The acyl carrier protein of Exiguobacterium sp. offers an antibody a chemically awkward site: a largely helical surface crowded with carboxylates and lysines, with only modest nonpolar patches between them. A binder has to cover those patches while leaving each nearby charge either a partner or access to water.

The target sequence: MTKEQILVDVQEAVAEKLGKDVSEITAEKSFKDDLGADSLEVMEMVMDLEDKFDITIEDEDAEKLATVGDVVAYIETKL

The starting antibody Fv: VH: QVQLVQSGAEVKKPGSSVKVSCKASGYDFTSYSISWVRQAPGQGLEYLGIIVPKFDGANYNEKFKGRVTITADKSTSTAYMELSSLRSEDTAVYYCAREGSEDEYTYTGFDVWGQGTMVTVSS VL: DVVMTQSPLSLPVTLGQPASISCRSSQSLLHKNGNNYLYWFQQRPGQSPRRLIYKASNRASGVPDRFSGSGSGTDFTLKISRVEAEDVGVYYCMQSLERPFTFGQGTKLEIK

The two are predicted to dock like this:
């Protein structure tokens, strides 16, 4: 999958979790600073992405996922 | 100028290993993925795998049966491809290539290629 | 793996005439987002590949407008409206929908 294909699925998951429009979910957006997610919402979103992509996101790696673009780039390495 | 400069030609014996370097310049190394592609003499192009430097994460073409290792050194902006247990059919030019983006994170294929590194495997 | 099949494999063309290269994939390259993940590269003699077309029909920056791409699903075409001497080389299609990324066999364009 390309980053663009992954981004579409990530946008859907993030929008659903945070109750936002998919158009607000762009790669440069920070989950905490731009999208207003708290620590629990970030953790739940990571679990949703693990299920959606059928991958395991290590706790160490999850701590590095600050932006939507970070998530897309990380998932690219797991598929 | 965005550039990928590769290490020089190598002559190797069967069963040995080769490690090819790819030095990036002119852009933020951690913001782009680098892929490796090879071309046997007179043949087409074959994808080997990718490195995402931000996460030090790699993904490989399974055809190479774990013989390929792709890494990145962020401090030197350099990607590496190592191929072990070399065979004569591994004789090829090895290219590194950057994943391109035009706008809004659109994947545009390989926009910048290294000059290629000839690896010759012979007895 | 997705098999990419190019035709013709050899394409002699008179200067100034059009050229057309076909690429067919063993499965659809059309994603649910509406994009076809098909790319065209040019490799001039002794040089590295150069990107021409991305996502079937988008011309890369710096590529002359005599190059165009079209097609969807499994059938794609690269056209050169008027072949110039600098167009000599091998042309490859590539797909990026499925891993591993795979290339066509190449089409060698020569001036006759």
């Amino acid at each position: 999958m390309t980053k663009e294909q992954i981004l579409v699925d990530v946008q859907e998951a993030v929008a659903e979790k945070l109750g936002k429009d998919v158009s607000e979910i762009t790669a440069e957006k920070s989950f905490k600073d731009d999208l207003g997610a708290d620590s629990l919402e970030v953790m739940e979103m990571v679990m949703d992405l693990e299920d959606k992509f059928d991958i395991t996101i290590e706790d160490e790696d999850a701590e590095k996922l600050a932006t939507v673009g970070d998530v897309v780039a990380y998932i690219e390495t797991k598929l | 100028q965005v550039q990928l400069v590769q290490s020089g030609a190598e002559v190797k014996k069967p069963g040995s290993s080769v490690k090819v370097s790819c030095k990036a310049s002119g852009y933020d190394f951690t913001s782009y993925s680098i892929s490796w592609v090879r071309q046997a003499p007179g043949q087409g192009l074959e994808y080997l795998g990718i490195i995402v430097p931000k996460f030090d994460g790699a993904n490989y073409n399974e055809k190479f049966k774990g013989r390929v290792t792709i890494t990145a050194d962020k401090s030197t902006s350099t990607a590496y491809m190592e191929l072990s247990s070399l065979r004569s059919e591994d004789t090829a030019v090895y290219y590194c290539a950057r994943e391109g983006s035009e706008d809004e994170y659109t994947y545009t294929g390989f926009d910048v290629w290294g000059q290629g590194t000839m690896v010759t495997v012979s007895s | 793996d997705v098999v990419m099949t190019q035709s013709p494999l050899s394409l002699p063309v008179t200067l100034g005439q059009p050229a057309s290269i076909s690429c067919r994939s063993s499965q659809s390259l059309l994603h649910k987002n509406g994009n076809n993940y098909l790319y065209w590269f040019q490799q001039r003699p002794g040089q590295s590949p150069r990107r021409l077309i991305y996502k079937a029909s988008n011309r890369a920056s710096g590529v002359p407008d005599r190059f165009s791409g079209s097609g969807s699903g499994t059938d794609f075409t690269l056209k050169i409206s008027r072949v110039e001497a600098e167009d000599v080389g091998v042309y490859y299609c590539m797909q990026s929908l499925e891993r591993p990324f795979t290339f066509g066999q190449g089409t060698k364009l020569e001036i006759k």

Structures and binding changes alike are computed by a prediction model, not measured at the bench. Numbering is sequential along each chain. At the outset, the light chain addresses the target's first helix, from Glu4 to Asp9, while heavy CDR-H2 lies against the stretch from Asp70 to Leu79 and CDR-H3 reaches Thr2, Lys3 and Ala27. A script chooses the changes, and each trial is built on and compared with the best design so far, the reference.

Trial 1 makes light R99M in CDR-L3, where the arginine only grazes target Met1 and Leu79. The variant comes out behind in the prediction. It cannot be placed confidently on the target, so its contacts are unknown, and the arginine's faint ones do not explain the loss.

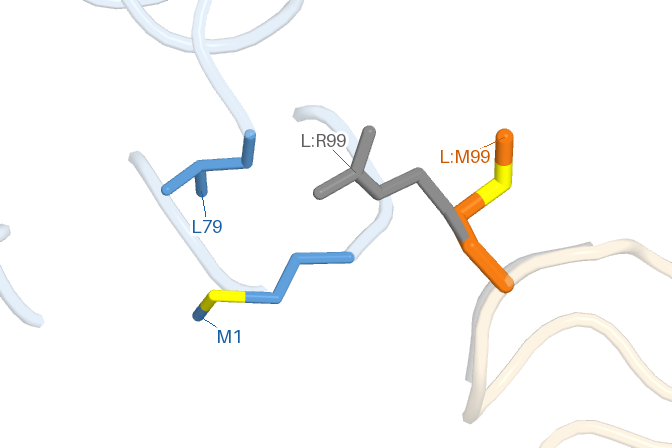
Light R99M laid onto the earlier pose near target Met1 and Leu79, with the old side chain gray, the new one orange and target residues blue. Only one of the repeated predictions is pictured each time, with dashes for its possible hydrogen bonds; the text goes by what most predictions agree on, which may be fewer bonds.

Trial 2 makes light H31F in CDR-L1, replacing a histidine that rests on target Gln5. This is expected to be a stronger binder and becomes the reference. The phenyl ring covers target Met1 and Val8 as well as Gln5, and light Leu97 gains a backbone hydrogen bond with Met1. A nonpolar ring probably suits these greasy neighbours better than a polar imidazole.

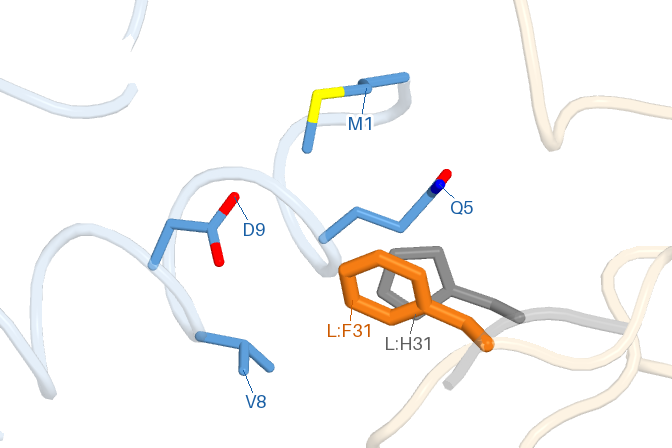
Light H31F with target Met1, Gln5, Val8 and Asp9.

Trial 3 pairs heavy V52L and A58N in CDR-H2. The valine sits against target Glu76 and Thr77, and the alanine just reaches Thr77. The pair is predicted to be damaging and is dropped. No reliable pose emerges; both side chains grow, so crowding is plausible, but neither can be singled out.

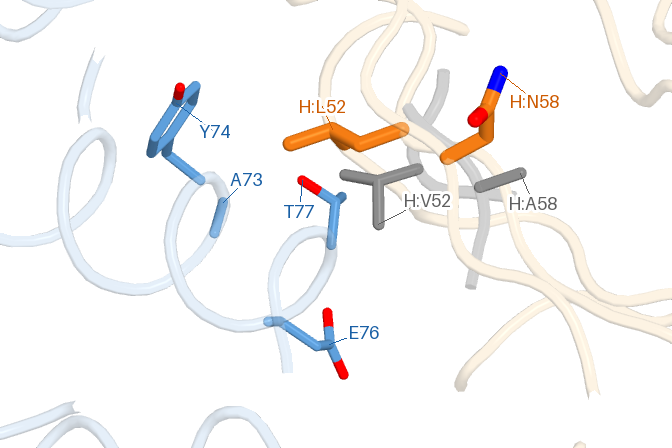
Heavy V52L and A58N with target Ala73, Tyr74, Glu76 and Thr77.

In trial 4, light L97F alters a CDR-L3 residue whose backbone hydrogen-bonds to target Met1 and Gln5. The prediction is about level, and the reference stays. Both bonds survive, though light Phe31 loses contact with Met1. A position that works through its main chain presumably cares little about this swap.

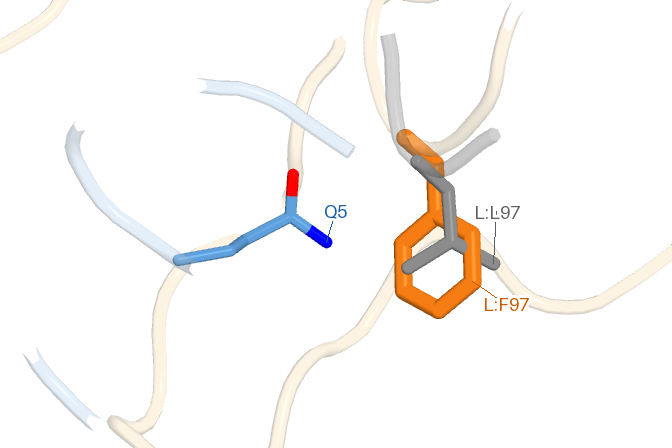
Light L97F beside target Gln5.

Trial 5 makes heavy F55M, at a CDR-H2 ring lying across target Leu65, Asp70, Ala73 and Tyr74. It comes out ahead in the prediction and is kept. Methionine retains these partners except Leu65; elsewhere, light Ser96 gains a backbone bond with target Met1 and heavy Ser33 loses its bond to target Glu76. A flexible hydrophobic chain may fit the helix more comfortably, though the contacts alone do not show why.

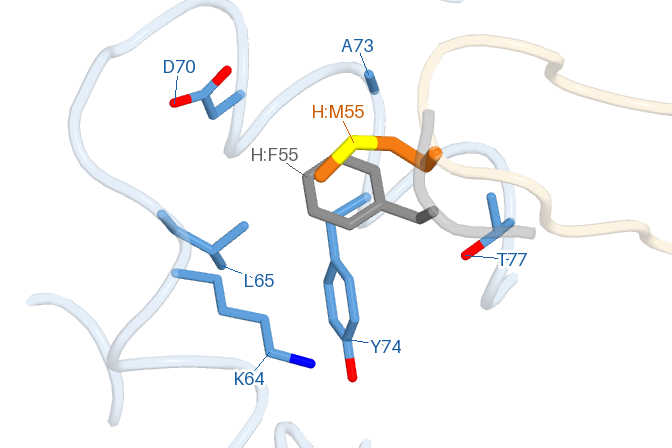
Heavy F55M with target Leu65, Asp70, Ala73 and Tyr74.

Trial 6 makes light F31M, where the ring currently leans on target Gln5 and Val8. The result is expected to be a much weaker binder. Methionine hardly reaches Gln5, and light Tyr37 loses both its packing and its hydrogen bond with target Glu4. Hydrophobicity alone seems insufficient here; a flat, rigid ring may help seat the whole loop.

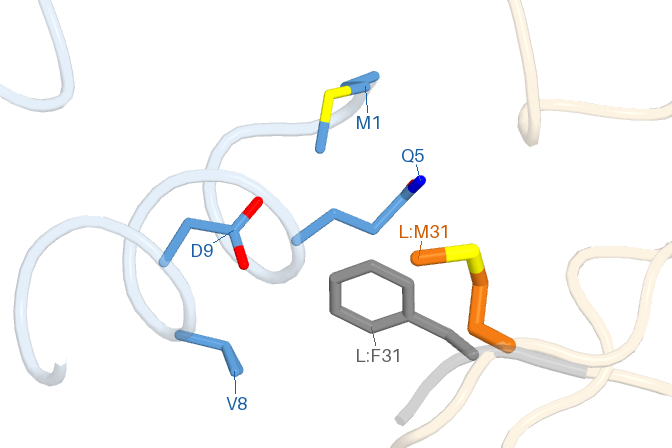
Light F31M with target Met1, Gln5, Val8 and Asp9.

Trial 7, light S96A, removes the hydroxyl from a CDR-L3 serine that shares a backbone hydrogen bond with target Met1. The change is predicted to be advantageous and is carried forward. Alanine gives up that bond and only brushes target Thr2 and Gln5. Heavy-chain contacts shift too: some lapse, while Ser33 regains target Glu76, Val52 meets Ala73 and Lys54 settles against Asp70. The benefit may come from this reseating of the Fv.

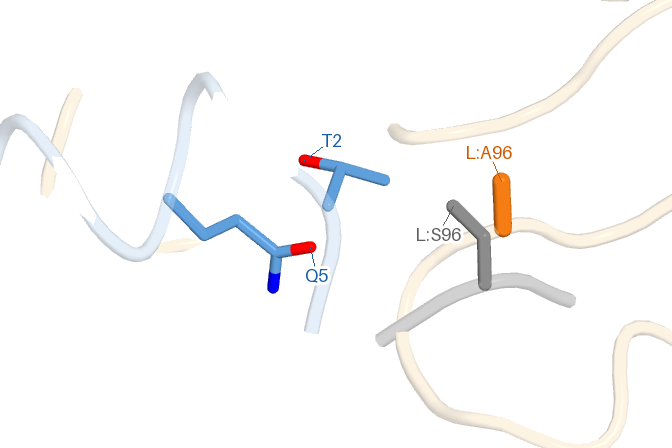
Light S96A with target Thr2 and Gln5.

Trial 8 makes heavy V52M, with the valine now nestled against target Ala73, Glu76 and Thr77. It falls far behind in the prediction. Methionine loses Ala73, the salt bridge from heavy Lys54 to target Asp70 breaks, and heavy Ser33 lets go of Glu76. The longer chain probably props CDR-H2 off the helix, which would also fit the earlier leucine variant.

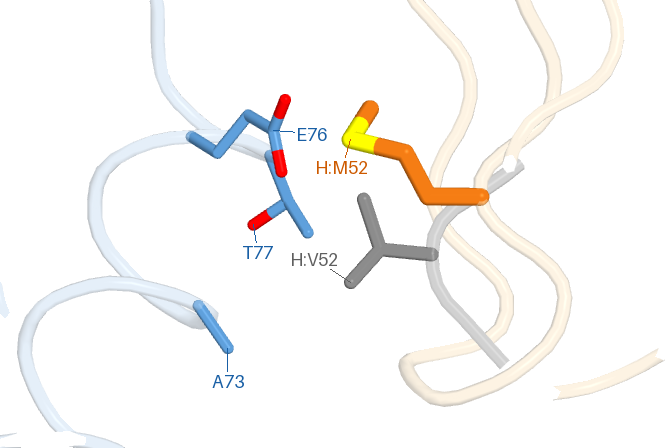
Heavy V52M with target Ala73, Glu76 and Thr77.

Trial 9 combines light F31L and F101H. The first ring covers target Met1, Gln5 and Val8, and the second, in CDR-L3, touches Thr2. Together the changes are predicted to be severely damaging, and the model finds no dependable pose. That is consistent with light position 31 preferring a ring, but the new histidine could equally be responsible.

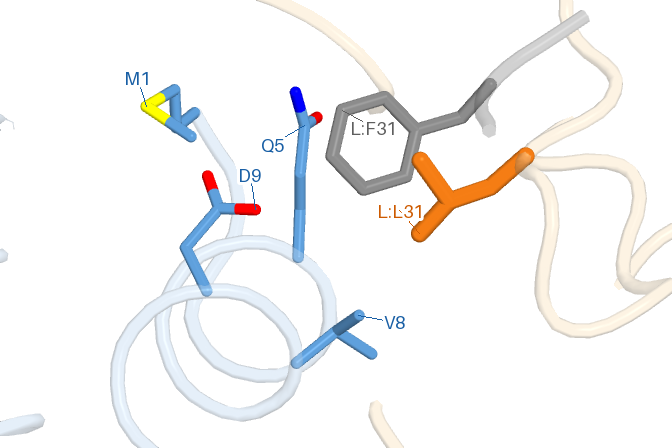
Light F31L with target Met1, Gln5, Val8 and Asp9.

Trial 10 is heavy T106V, at a CDR-H3 threonine in glancing contact with target Glu4. It is predicted to be tolerated, with no clear gain, and is not adopted. The similarly shaped valine stays just as peripheral, suggesting that the hydroxyl contributes little. Added contacts elsewhere, with target Thr77 and Leu79, bring no evident advantage.

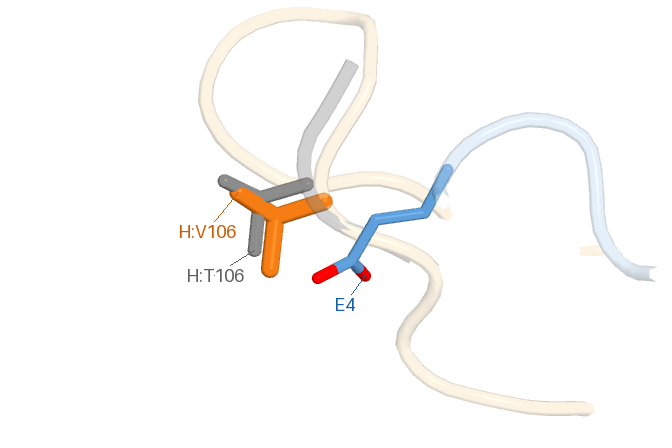
Heavy T106V beside target Glu4.

Trial 11 makes heavy Y105Q, where the CDR-H3 tyrosine lies on target Leu7. The variant is expected to be a weaker binder. Glutamine finds no lasting partner, and light Phe101 comes off target Thr2. A smaller, polar amide is probably a poor substitute for an aromatic face against leucine.

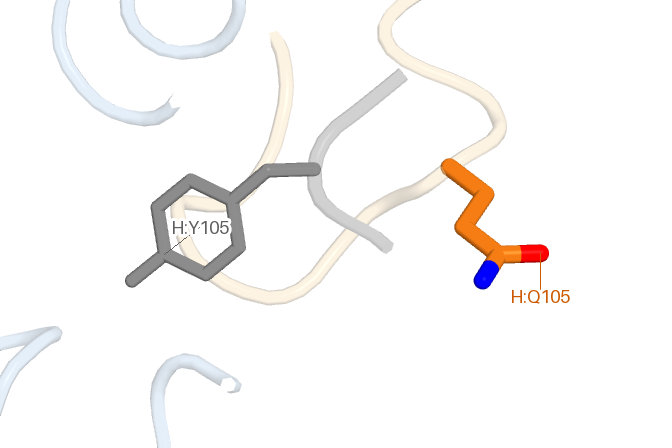
Heavy Y105Q, with the old binder laid onto the new pose and no target residue near enough to draw.

In trial 12, light N35F replaces a CDR-L1 asparagine that hydrogen-bonds to target Glu4. The prediction hardly moves, so the reference stands. Phenylalanine cannot make that bond and merely skims the glutamate. The bond may be dispensable because light Tyr37 and Lys55 can also engage the same carboxylate.

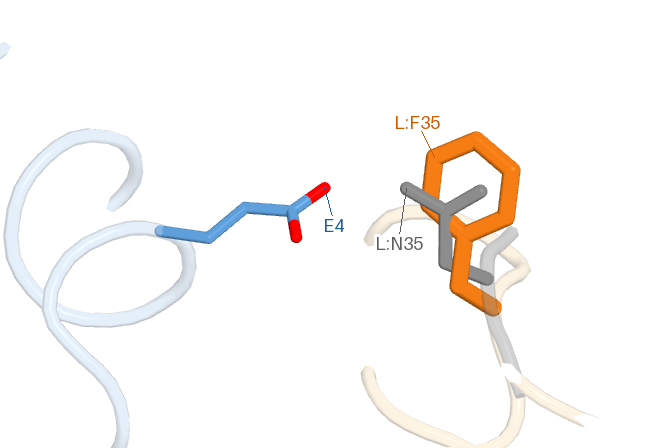
Light N35F beside target Glu4.

Trial 13 joins heavy N59Y to light R99E. The CDR-H2 asparagine loosely borders target residues Glu76 to Leu79, while the arginine by now forms a salt bridge with target Glu76 and a hydrogen bond to the Met1 backbone. This variant comes out far behind in the prediction. Tyrosine rests on Leu79, but the new glutamate keeps neither of the arginine's bonds. Reversing a charge near Glu76 is a likely culprit, although the two changes cannot be separated.

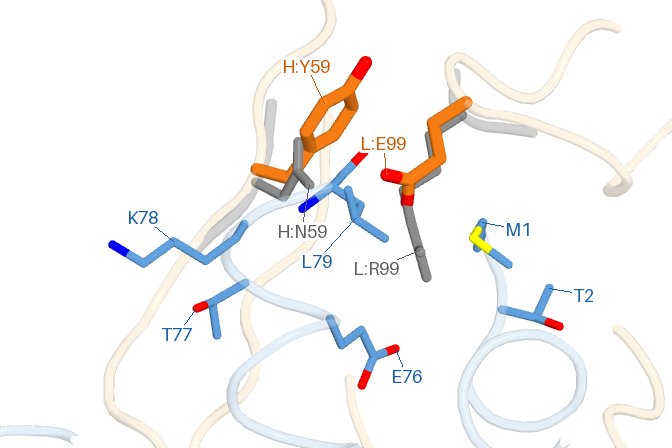
Light R99E and heavy N59Y with target Met1, Thr2 and Glu76 through Leu79.

Trial 14 makes heavy M55F and G57A. The methionine now spans target Leu65, Asp70, Ala73 and Tyr74, and the glycine lies at the edge of Thr77. A much weaker binder is expected. Phenylalanine keeps the same partners, alanine presses on Thr77, and heavy Val52 loses target Glu76. Phenylalanine was already less favored here, and the added methyl may further crowd the loop or strain its backbone, but its share is not isolated.

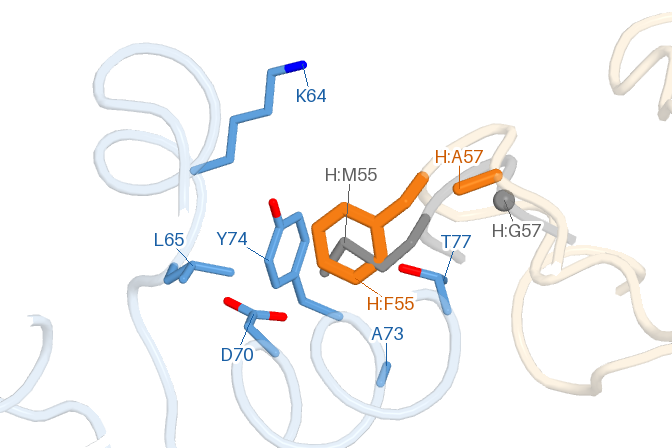
Heavy M55F and G57A with target Leu65, Asp70, Ala73, Tyr74 and Thr77.

Trial 15, heavy Y105R, again replaces the tyrosine on target Leu7. It is predicted to be damaging. Arginine makes only fleeting contact with target Glu4 and Leu7, forming no salt bridge, and light Phe101 again leaves target Thr2. Taken with glutamine, this suggests that flexible polar chains cannot reproduce the ring's packing.

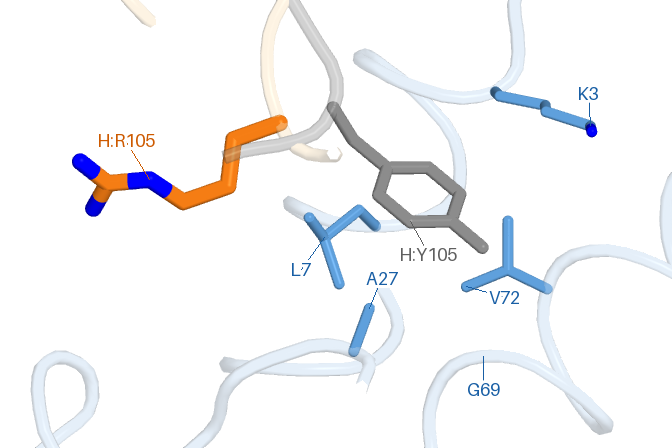
Heavy Y105R with target Lys3, Leu7, Ala27, Gly69 and Val72.

Trial 16 combines heavy S33D in CDR-H1 with light L97F. The serine hydrogen-bonds to target Glu76, and the leucine's backbone to target Gln5. The pair comes out ahead in the prediction and becomes the reference. Aspartate forms a salt bridge with target Lys3, despite sitting near Glu76, while the phenylalanine's backbone bonds to both Gln5 and Met1. Since L97F alone was neutral on an earlier reference, the salt bridge is the likelier source of the gain, but S33D is untested by itself.

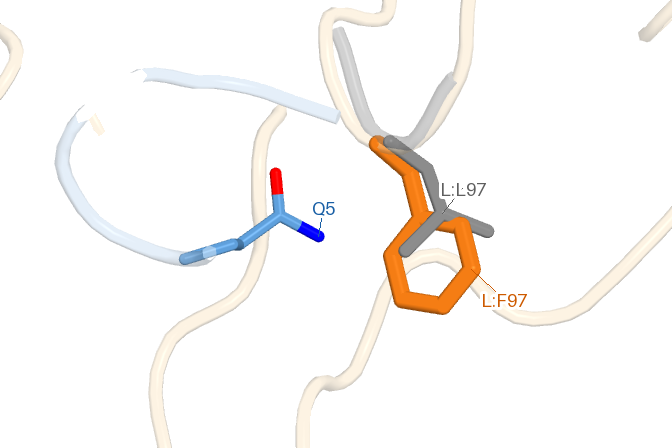
Light L97F with target Gln5.

Trial 17 makes heavy E104P and light E98K. The heavy glutamate, in CDR-H3, lies against target Ala27 near the like-charged Glu28; the light one, in CDR-L3, scarcely meets target Met1. The result is expected to be a weaker binder. Proline loses Ala27 and only grazes target Lys3, while the new lysine remains marginal. Lost packing or a stiffened loop may outweigh any relief of repulsion, though either change could be at fault.

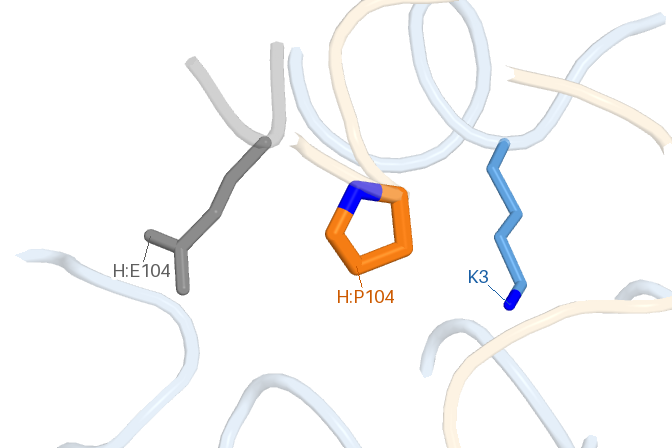
Heavy E104P near target Lys3, with the old binder laid onto the new pose.

Trial 18 makes light A96L, at an alanine lightly touching target Met1, Thr2 and Gln5. It comes out behind in the prediction. Leucine settles on Thr2, and heavy Tyr107 shifts from that residue to target Lys3 and Glu4. The extra bulk appears to win its contact by displacing a neighbour.

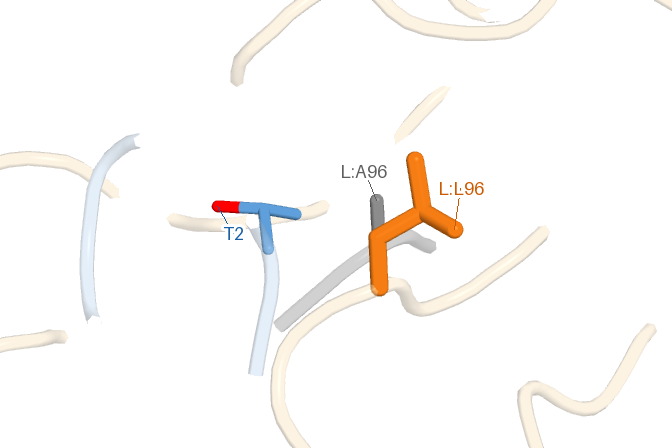
Light A96L beside target Thr2.

The best design is therefore that of trial 16, carrying heavy S33D and F55M with light H31F, S96A and L97F. It is expected to be a much stronger binder than the starting Fv, and its interface is modelled with confidence.

Its sequence: VH: QVQLVQSGAEVKKPGSSVKVSCKASGYDFTSYDISWVRQAPGQGLEYLGIIVPKMDGANYNEKFKGRVTITADKSTSTAYMELSSLRSEDTAVYYCAREGSEDEYTYTGFDVWGQGTMVTVSS VL: DVVMTQSPLSLPVTLGQPASISCRSSQSLLFKNGNNYLYWFQQRPGQSPRRLIYKASNRASGVPDRFSGSGSGTDFTLKISRVEAEDVGVYYCMQAFERPFTFGQGTKLEIK

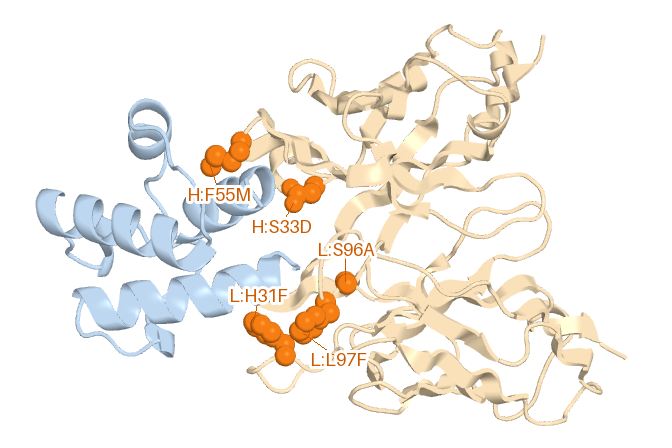
The whole final complex, with the target pale blue, the binder pale orange and side chains that differ from the start as orange spheres.

The predictions favor a binder that matches each nonpolar patch in shape as well as chemistry. That means a nonpolar aromatic ring at light position 31 over target Met1, Gln5 and Val8, and tyrosine at heavy 105 against target Leu7, but a pliable methionine at heavy 55 across target Leu65, Asp70, Ala73 and Tyr74. Small residues are preferred where room seems short: valine at heavy 52, alanine at light 96 and, less certainly, glycine at heavy 57.

Around these, the favored design answers charge with charge. Heavy Asp33 pairs with target Lys3, heavy Lys54 with target Asp70, light Arg99 with target Glu76, and light Lys32 with target Asp9 and Glu12, while light Lys55 and Tyr37 hold target Glu4. The three binder lysines and Tyr37 are never varied, so their value is inferred from the modelled structure. Light 97, which binds through its backbone, tolerates the substitution tried, as do light 35 and heavy 106. The predictions argue against enlarging the small positions, trading the rings at light 31 and heavy 105 for flexible chains, or giving up the arginine at light 99.